Replacement notes on an antibody Fv against a Streptomyces dehydrogenase

The target is a dehydrogenase from Streptomyces, possibly one domain of it: MSASSSGPVGSWTGTVSYDKQVDAYTANFADDGSVSMDTEKSSGSGNWTATESDAFHFTVREVFKGQQISPTGKTVAYIQIEVDARLSGSEFSGSGKATVYGTDGSVVYSTVAETTARRSG
The starting binder is an antibody Fv with heavy chain H: and light chain L:, each numbered sequentially from its first residue: VH: QVQLKQSGAELVRPGASVKLSCKASGYTFTNNPINWLKKRPGQGLEWIARINPKKGTVYYNENFKDKATLTAEKSSSNVYMQLSSLTSEDSAVYFCARLVSFFGGEDGTLLDVWGTGTTVTVSS VL: DIVMTQSQKFMSTSGGDRVSITCKTSQNVYDQVAWFQQKPGQSPKLLIYSASIRYTGVSDRFTGSGSGTEFIFTISYAQSEDLADYFCHQDYSDVFTFGAGTKLELK

The two are predicted to dock like this:
Amino acid sequence: MSASSSGPVGSWTGTVSYDKQVDAYTANFADDGSVSMDTEKSSGSGNWTATESDAFHFTVREVFKGQQISPTGKTVAYIQIEVDARLSGSEFSGSGKATVYGTDGSVVYSTVAETTARRSG
Amino acid sequence: QVQLKQSGAELVRPGASVKLSCKASGYTFTNNPINWLKKRPGQGLEWIARINPKKGTVYYNENFKDKATLTAEKSSSNVYMQLSSLTSEDSAVYFCARLVSFFGGEDGTLLDVWGTGTTVTVSS
Amino acid sequence: DIVMTQSQKFMSTSGGDRVSITCKTSQNVYDQVAWFQQKPGQSPKLLIYSASIRYTGVSDRFTGSGSGTEFIFTISYAQSEDLADYFCHQDYSDVFTFGAGTKLELK
């Protein structure tokens, strides 16, 4: 069938911007609806779903490889990244939200997240 | 405790220059950008520029590119702003403020600690 | 530049009442709005960031809400110590902009 029937399945290299910084990442979207996403500082996993023939939504929980303390003194547990993305050829772009959770369960910070990516072979 | 101490009030003549200071204490000076802001009565704060004290790089508001010059002195934990070619429109209270990042980046979003302000009055 | 508009320049309170201040932005800033309090002769103090998150030590009487282009700051039970200027700020753009402020006054 067409490439749209496999959606974002495969491997990707991209960037995500949030909190006035840009991180490079690699991601793998599996046909079972799972996704992994890794940066130099963090690793994460989550899920994706198709929303249209050329669109999808993904949610990833990123955990820092080292401990992080917020500027408000909270120990960070993880970042939840939620993105609505659209495919265009061998690329996708999307936007959504990055939410920082503390180990006490509180929301420490939230901000817009924006990403672009291309297939990595 | 984190503090930003600003220099005292300035009374200056039109056409002159003035150099304002902002001394940081209570944290590692090079970890956070310092911003400068202008406040005139009845108007919102205007963001002038921010300096990365580690690299010495400055990002200016286009409206202030020809008015303000920011520098940093690591040895004294001071940030300076020079205002040139002063006019009555430059009469204001000027604040410095620390910018923090939630993820340790060289930029950030949170203006968490502010100096007490320096009043500049340009006499006509 | 992203314009931040606070339509009320002044608000009055007789104490104990609910006060709400609106900030509108000229374009989508998502949740990247903060609220500051400034008393005469003092520096601004951060109260709310990310539209709705209270900064450390800030009373739960202060709340923020909104996203996109319209934001609301609320004081649930206004007290005499709350008499101040309140202004919104966006950090979505690299060029930071601020509302002109709303002065909360005693009726």
Nothing described here has been made or tested in a laboratory; the structures are computed, and every statement about binding is a prediction.

The first mutant takes three replacements, H:S101->L, H:F102->Y and L:Y30->L. If they are introduced into the binder together, binding to the target is predicted to weaken by a large margin. In the starting design, H:S101 hydrogen-bonds to target D19, H:F102 bonds to D19 through its backbone and lies against target P71, V108 and Y109, and L:Y30 covers target V112. The model gives no reliable placement for the mutant, so its new contacts cannot be read. One likely factor is that leucine at H:101 cannot form the serine's hydrogen bond, but the three changes are not separated. The start remains the current lead.

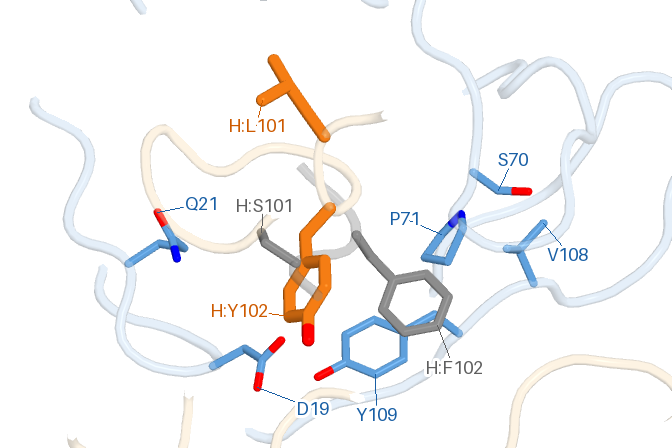
H:F102->Y and H:S101->L near target residues D19, Q21, S70, P71, V108 and Y109, with the old side chains gray, the new ones orange and the target's residues blue. Throughout, dashed lines are the polar contacts of just the one model drawn; only those that persist from model to model count as bonds in the text.

Next, it is L:S50->T, L:T56->S and L:Y92->N that are being evaluated, and the resulting binder is predicted to be a much looser one than the current lead. L:S50 hydrogen-bonds to the backbone of target S110; threonine there rests against target Y109 instead. L:Y92 bonds to target K20 through its backbone and covers V112, while asparagine keeps only a slight contact with K20. Position L:56 grazes target T72 before and after. Elsewhere, H:F102 loses its backbone bond to D19 and L:I53 leaves Y109. Small, polar asparagine probably replaces tyrosine's ring poorly beside V112, though the shares of the three are unknown. The lead is unchanged.

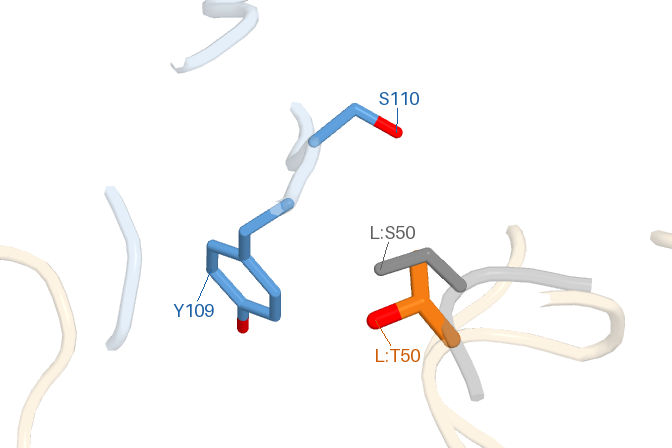
L:S50->T near target residues Y109 and S110.

H:V100->N, L:Y30->W and L:S50->F, and predicted binding to the target: the direction is downward, and the drop is large. In the lead, H:V100 sits against target P71, L:Y30 against V112, and L:S50 holds the backbone of S110 by a hydrogen bond. No trustworthy arrangement of this mutant emerges, so the fate of those contacts is unknown. Phenylalanine at L:50 has no polar group with which to keep the serine's bond, which may contribute. The result does not show how any one of the replacements behaves alone, and none is kept.

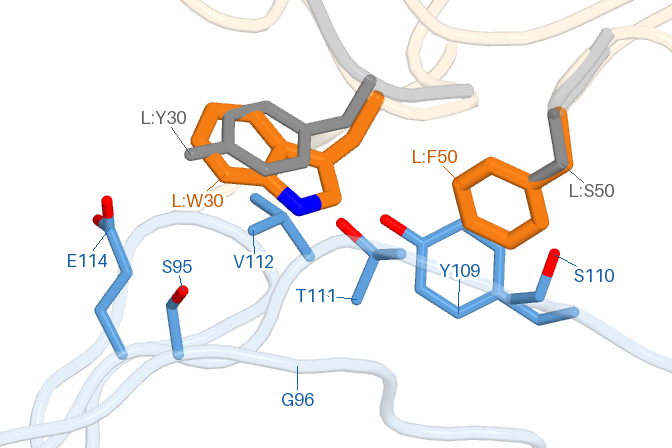
L:S50->F and L:Y30->W, laid onto the earlier design's pose, near target residues S95, G96, Y109, S110, T111, V112 and E114.

The next mutant starts again from the original binder. Bearing H:G105->N, H:D107->G and L:D31->Q, it is predicted to bind the target more strongly. L:D31 has a hydrogen bond to S110; glutamine keeps one, adds another to the backbone of target T111, and lies along both residues. H:105 makes only slight contact with target Q21 either way, and H:107 goes from resting against K20 to grazing D19 and K20. Three bonds to D19, from H:S101, H:F102 and H:T109, disappear. Glutamine's longer side chain plausibly accounts for the wider contact at L:31, but the gain belongs to the trio. All three replacements carry forward in the new current lead.

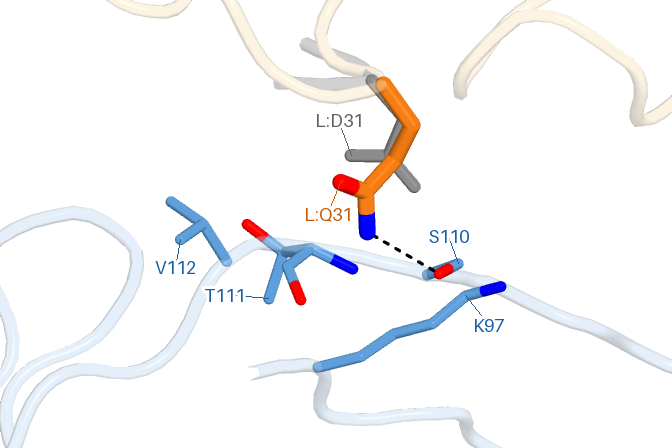
L:D31->Q near target residues K97, S110, T111 and V112.

A single replacement follows, L:Y30->E. The interaction made by this mutant is predicted to lose a great deal of strength against the current lead. Glutamate still reaches V112, so the contact survives in name. Around it, L:Q31 shifts its backbone-directed bond from T111 to S110 and no longer lies against S110, while H:F103 moves off D19 and onto target A98. A charged side chain is a poor match for nonpolar V112, the likeliest reason. Because nothing else is changed, the loss can be assigned to this replacement. Tyrosine stays at L:30.

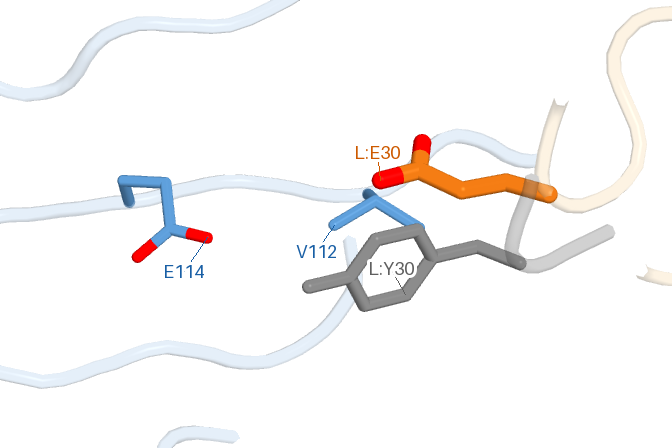
L:Y30->E near target residues V112 and E114.

If H:F103->H, H:L110->W and L:S50->I are introduced into the binder, binding to the target is predicted to weaken greatly. H:F103 is the lead's broadest contact, lying against target Y18, D19, I79, V100, Y109 and T111. H:L110 only brushes Y109, and L:S50 both bonds to the backbone of S110 and rests on that residue. The mutant's position on the target is too uncertain to compare contact by contact. Histidine is more polar than phenylalanine and may suit this largely nonpolar site less well, but its two companions also change. The lead stands.

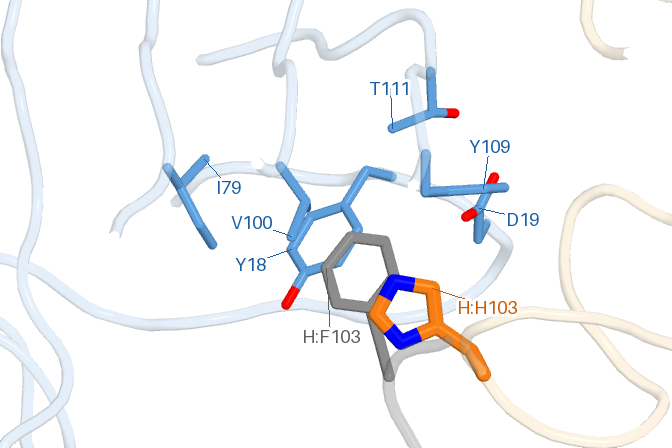
H:F103->H near target residues Y18, D19, I79, V100, Y109 and T111.

It is H:F103->I, H:G107->D and L:S50->G that are being evaluated now, and the resulting binder is predicted to be far looser than the current lead. Isoleucine at H:103 holds on to Y18, I79 and V100 and meets target F64, but gives up D19, Y109 and T111. The aspartate restored at H:107 finds no lasting contact. Glycine at L:50 has no side chain to bond with the backbone of S110, and only a faint contact remains. New bonds from H:S101 and H:T109 to D19 do not prevent the predicted loss. The trio is dropped, with no way to divide the blame.

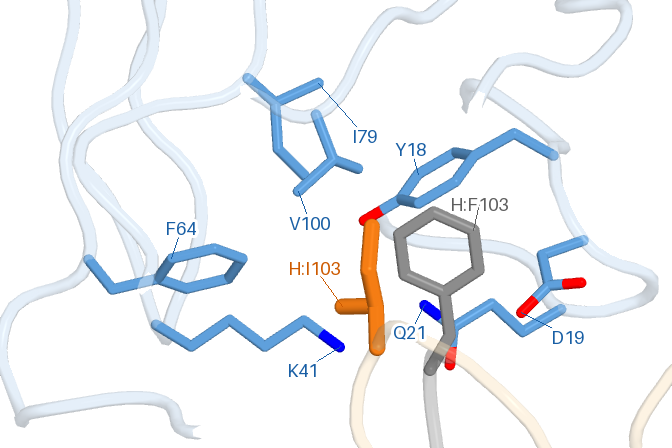
H:F103->I near target residues Y18, D19, Q21, K41, F64, I79 and V100.

H:S101->V, H:F103->I and L:Y30->W, and predicted binding to the target: the direction is again downward, and steeply. Before the change, H:S101 just meets P71, H:F103 fills its broad site from Y18 to T111, and L:Y30 covers V112. The mutant cannot be placed with any assurance, so no new contacts are available. Isoleucine lacks the aromatic ring of H:F103, a plausible part of the loss given how much that residue touches. The tryptophan at L:30 cannot be judged from this mixture. The current lead keeps its sequence.

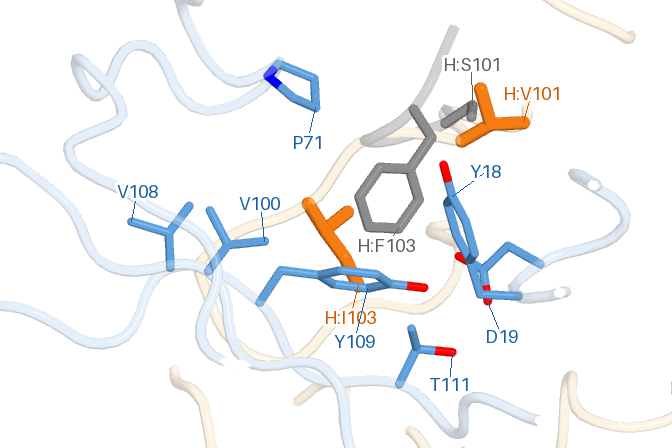
H:F103->I and H:S101->V, laid onto the earlier design's pose, near target residues Y18, D19, P71, V100, V108, Y109 and T111.

Bearing H:T57->K, L:Y30->W and L:S93->G, the next binder is predicted to bind the target more strongly. Tryptophan at L:30 stays on V112 and also reaches target S95, probably because its ring system is larger. Glycine at L:93 forms a backbone hydrogen bond to K20 where the serine has no steady contact. H:57 touches nothing on the target before or after. L:D91 gains a backbone bond to K20, while L:D94 loses its salt bridge with the same lysine. Tryptophan also appears in two weaker mixtures above, so its own effect remains unisolated. All three replacements join the lead.

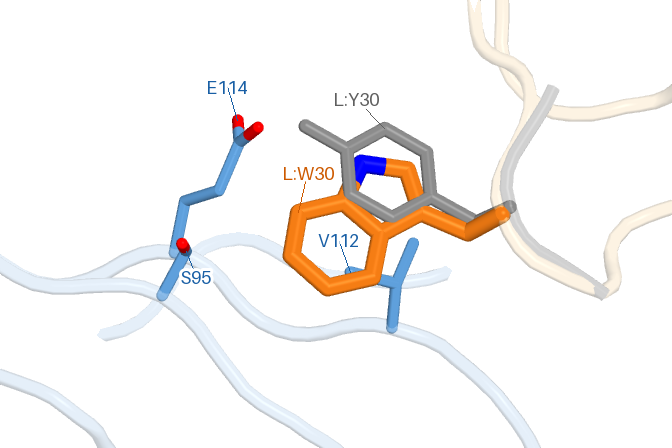
L:Y30->W near target residues S95, V112 and E114.

The interaction made by the mutant with H:G108->D, L:W30->S and L:G93->V is predicted to lose much of its strength against the current lead. In the lead, H:G108 has a slight contact with D19, L:W30 lies against S95 and V112, and L:G93 bonds to K20 through its backbone. The computed arrangement is unsettled, and what replaces these contacts is not known. Aspartate at H:108 would bring a second negative charge near D19, which may repel; serine and valine change two other contact points at the same time. None of the three is retained.

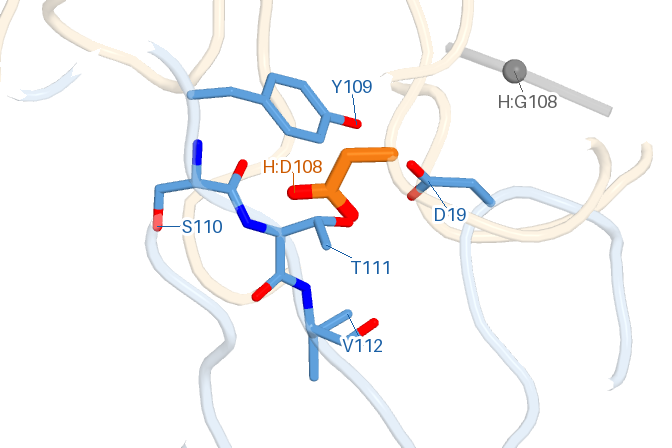
H:G108->D, laid onto the earlier design's pose, near target residues D19, Y109, S110, T111 and V112.

With H:L99->A introduced alone into the binder, binding to the target is predicted to improve. Neither leucine nor alanine at this position has a steady contact with the target. The changes lie nearby: H:F102 now reaches target T72, H:G104 makes a backbone bond to target K41, and H:N105 bonds to Y18. In exchange, H:F103 loses its backbone bond to K41, H:T109 its bond to Y109, and L:D91 its backbone bond to K20. The smaller side chain may let the heavy-chain loop settle differently, but the contacts do not prove it. The replacement is kept, and this mutant is the new current lead.

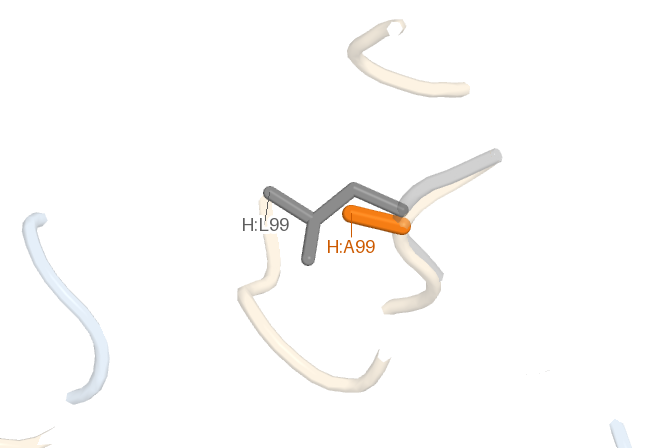
H:L99->A, with no target residue close enough to be drawn.

It is H:F102->L, H:G107->Y and L:Y55->W that are evaluated next, and the resulting binder is predicted to be much looser than the current lead. Leucine at H:102 stays on target S70, P71 and Y109 but leaves T72 and V108. The other two replacements add contact: tyrosine at H:107 lies on Q21, and tryptophan at L:55 covers P71 as well as T72. Meanwhile H:R50 leaves K20, H:V100 leaves P71, and H:G104 drops its bond to K41. Leucine's lack of an aromatic ring may explain the narrower reach at H:102. The lead is retained.

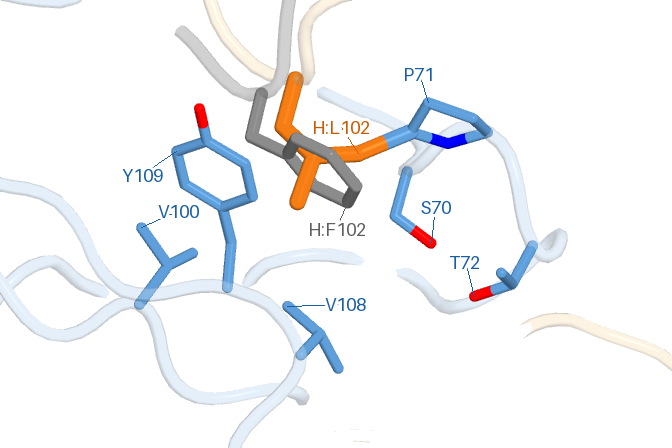
H:F102->L near target residues S70, P71, T72, V100, V108 and Y109.

H:R50->Q, L:W30->I and L:G93->D, and predicted binding to the target: downward, by a plain rather than a large step. Glutamine at H:50 merely brushes K20, where arginine rests against it. Isoleucine at L:30 still covers V112, and aspartate at L:93 loses the glycine's backbone bond to K20. L:D94 gains a backbone bond to K20 as L:Y92 loses one, and L:Q31 lets go of T111. Isoleucine is smaller than tryptophan and not aromatic, so its cover is probably poorer, but the mutant does not isolate that effect. Nothing carries forward.

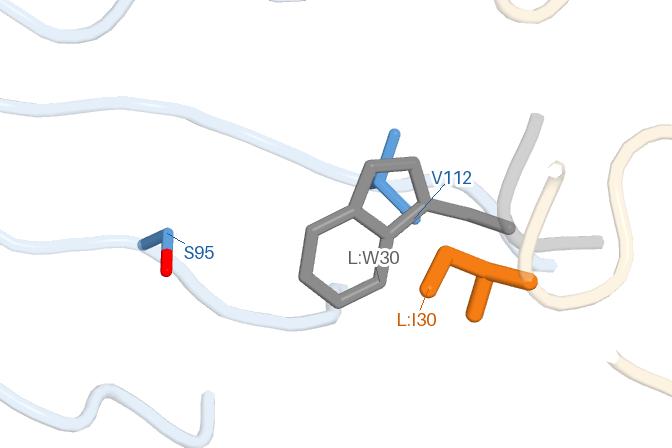
L:W30->I near target residues S95 and V112.

Bearing H:S101->I, H:F103->Y and L:I53->F, the binder is predicted to bind the target far less strongly. Tyrosine at H:103 keeps Y18, I79 and V100 and gains F64, but loses A98, Y109 and T111. Isoleucine at H:101 rests on Q21, and phenylalanine at L:53 adds V108 to the existing contacts with target V107 and Y109. The bonds from H:G104 to K41 and from H:N105 to Y18 vanish. Tyrosine's added hydroxyl may fit poorly among the nonpolar residues around H:103, though that remains a guess within a triple change. The current lead is untouched.

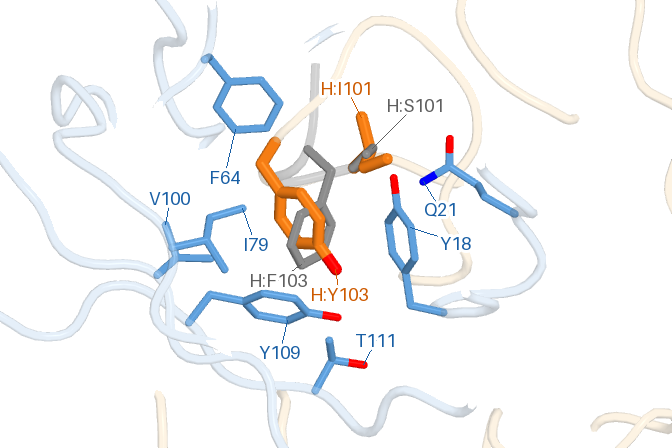
H:F103->Y and H:S101->I near target residues Y18, Q21, F64, I79, V100, Y109 and T111.

The interaction made by the mutant with H:V100->P, H:T109->R and L:T56->L is predicted to lose strength against the current lead, plainly but not drastically. The replaced positions hardly alter their contacts: H:100 stays on P71, H:109 on D19 and K20, and L:56 at the edge of T72. The differences are elsewhere, as H:F102 leaves S70 and T72 and H:R50 leaves K20. Arginine at H:109 sets a positive charge beside K20, a possible cost, although D19 is also close. The lead holds its place.

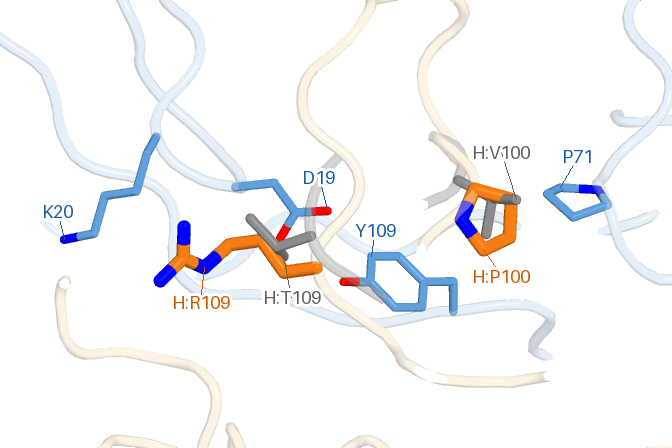
H:T109->R and H:V100->P near target residues D19, K20, P71 and Y109.

If L:F96->D alone is introduced into the binder, binding to the target is predicted to stay about the same. Phenylalanine rests against K20; aspartate forms a salt bridge with it instead, as opposite charges allow. Yet L:D94 gives up its own salt bridge with K20, L:Y92 loses its backbone bond there, and H:R50 brings a like charge close. The new attraction seems to be offset by these losses. With no predicted gain, the replacement is not adopted, and phenylalanine remains.

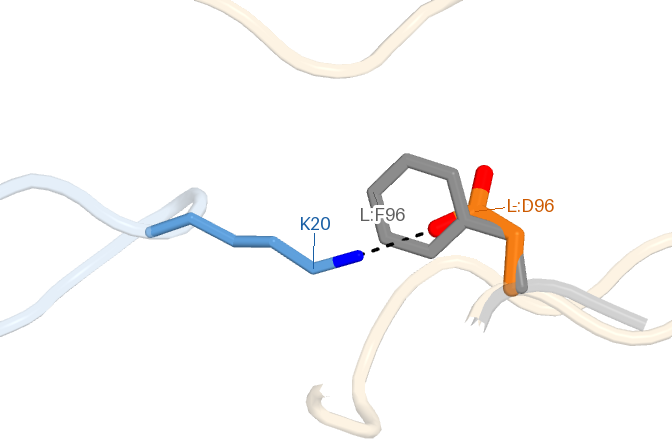
L:F96->D near target residue K20.

It is L:S50->F, L:D91->P and L:Y92->F that are being evaluated last, and the resulting binder is predicted to be far looser than the current lead. Phenylalanine at L:50 spreads over S110, T111 and V112 but loses the serine's bond to the backbone of S110. At L:92, phenylalanine keeps the backbone bond to K20 and the contact with V112, but without tyrosine's hydroxyl it loses the hydrogen bond to target E114. L:91 grazes K20 in both versions. H:N105 also loses its bond to Q21, and L:Q31 releases S110. The added surface does not make up for the rest, and none of the three is kept.

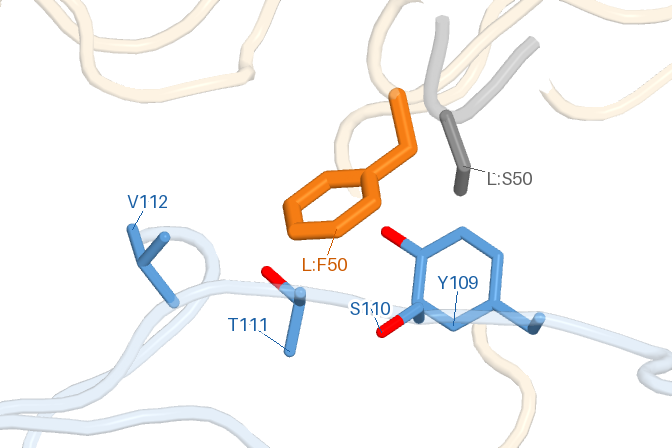
L:S50->F near target residues S110, T111, V112 and Y109.

The best design overall is therefore the mutant completed by H:L99->A, predicted to bind far more strongly than the start. It carries H:T57->K, H:L99->A, H:G105->N, H:D107->G, L:Y30->W, L:D31->Q and L:S93->G. Its sequence is: VH: QVQLKQSGAELVRPGASVKLSCKASGYTFTNNPINWLKKRPGQGLEWIARINPKKGKVYYNENFKDKATLTAEKSSSNVYMQLSSLTSEDSAVYFCARAVSFFGNEGGTLLDVWGTGTTVTVSS VL: DIVMTQSQKFMSTSGGDRVSITCKTSQNVWQQVAWFQQKPGQSPKLLIYSASIRYTGVSDRFTGSGSGTEFIFTISYAQSEDLADYFCHQDYGDVFTFGAGTKLELK

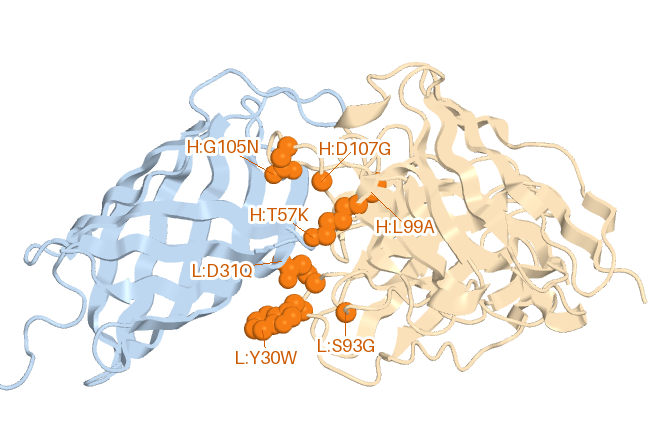
The whole final complex, with the target pale blue, the binder pale orange and the side chains that differ from the start shown as orange spheres.

What the predictions favor for this target is a nonpolar, largely aromatic center with well-placed hydrogen bonds around it. H:F103 sits among Y18, I79, A98, V100, Y109 and T111, and H:F102 covers S70, P71, T72, V108 and Y109. Keeping phenylalanine at both is the safer choice: histidine, isoleucine and tyrosine at H:103, and tyrosine and leucine at H:102, all occur in much weaker mutants, though always with other changes. H:V100 suits P71 as a small nonpolar residue; asparagine and proline there appear only in weaker mixtures.

On the light chain, L:30 wants a broad aromatic side chain over V112. Glutamate is the clearest thing to avoid, since it fails alone; tryptophan is in the best design, but its separate benefit is unproven. L:Q31 is favored for its bonds to S110 and T111. L:S50 should stay small and able to hydrogen-bond to the backbone of S110, as threonine, phenylalanine, isoleucine and glycine all come with large predicted losses in combination. L:Y92 offers both a ring for V112 and a hydroxyl for E114.

Target K20 accepts an acid at L:94 or L:96, but a second acid brings no predicted gain. Glycine at L:93 supports a backbone bond to K20, and valine or aspartate there appears only in weaker mixtures. Near D19, added negative charge is a reasonable thing to avoid, though this is inferred from one mixed mutant. Finally, H:99 shows that a residue without target contact can still matter: alanine alone improves the prediction, for reasons the contacts leave open.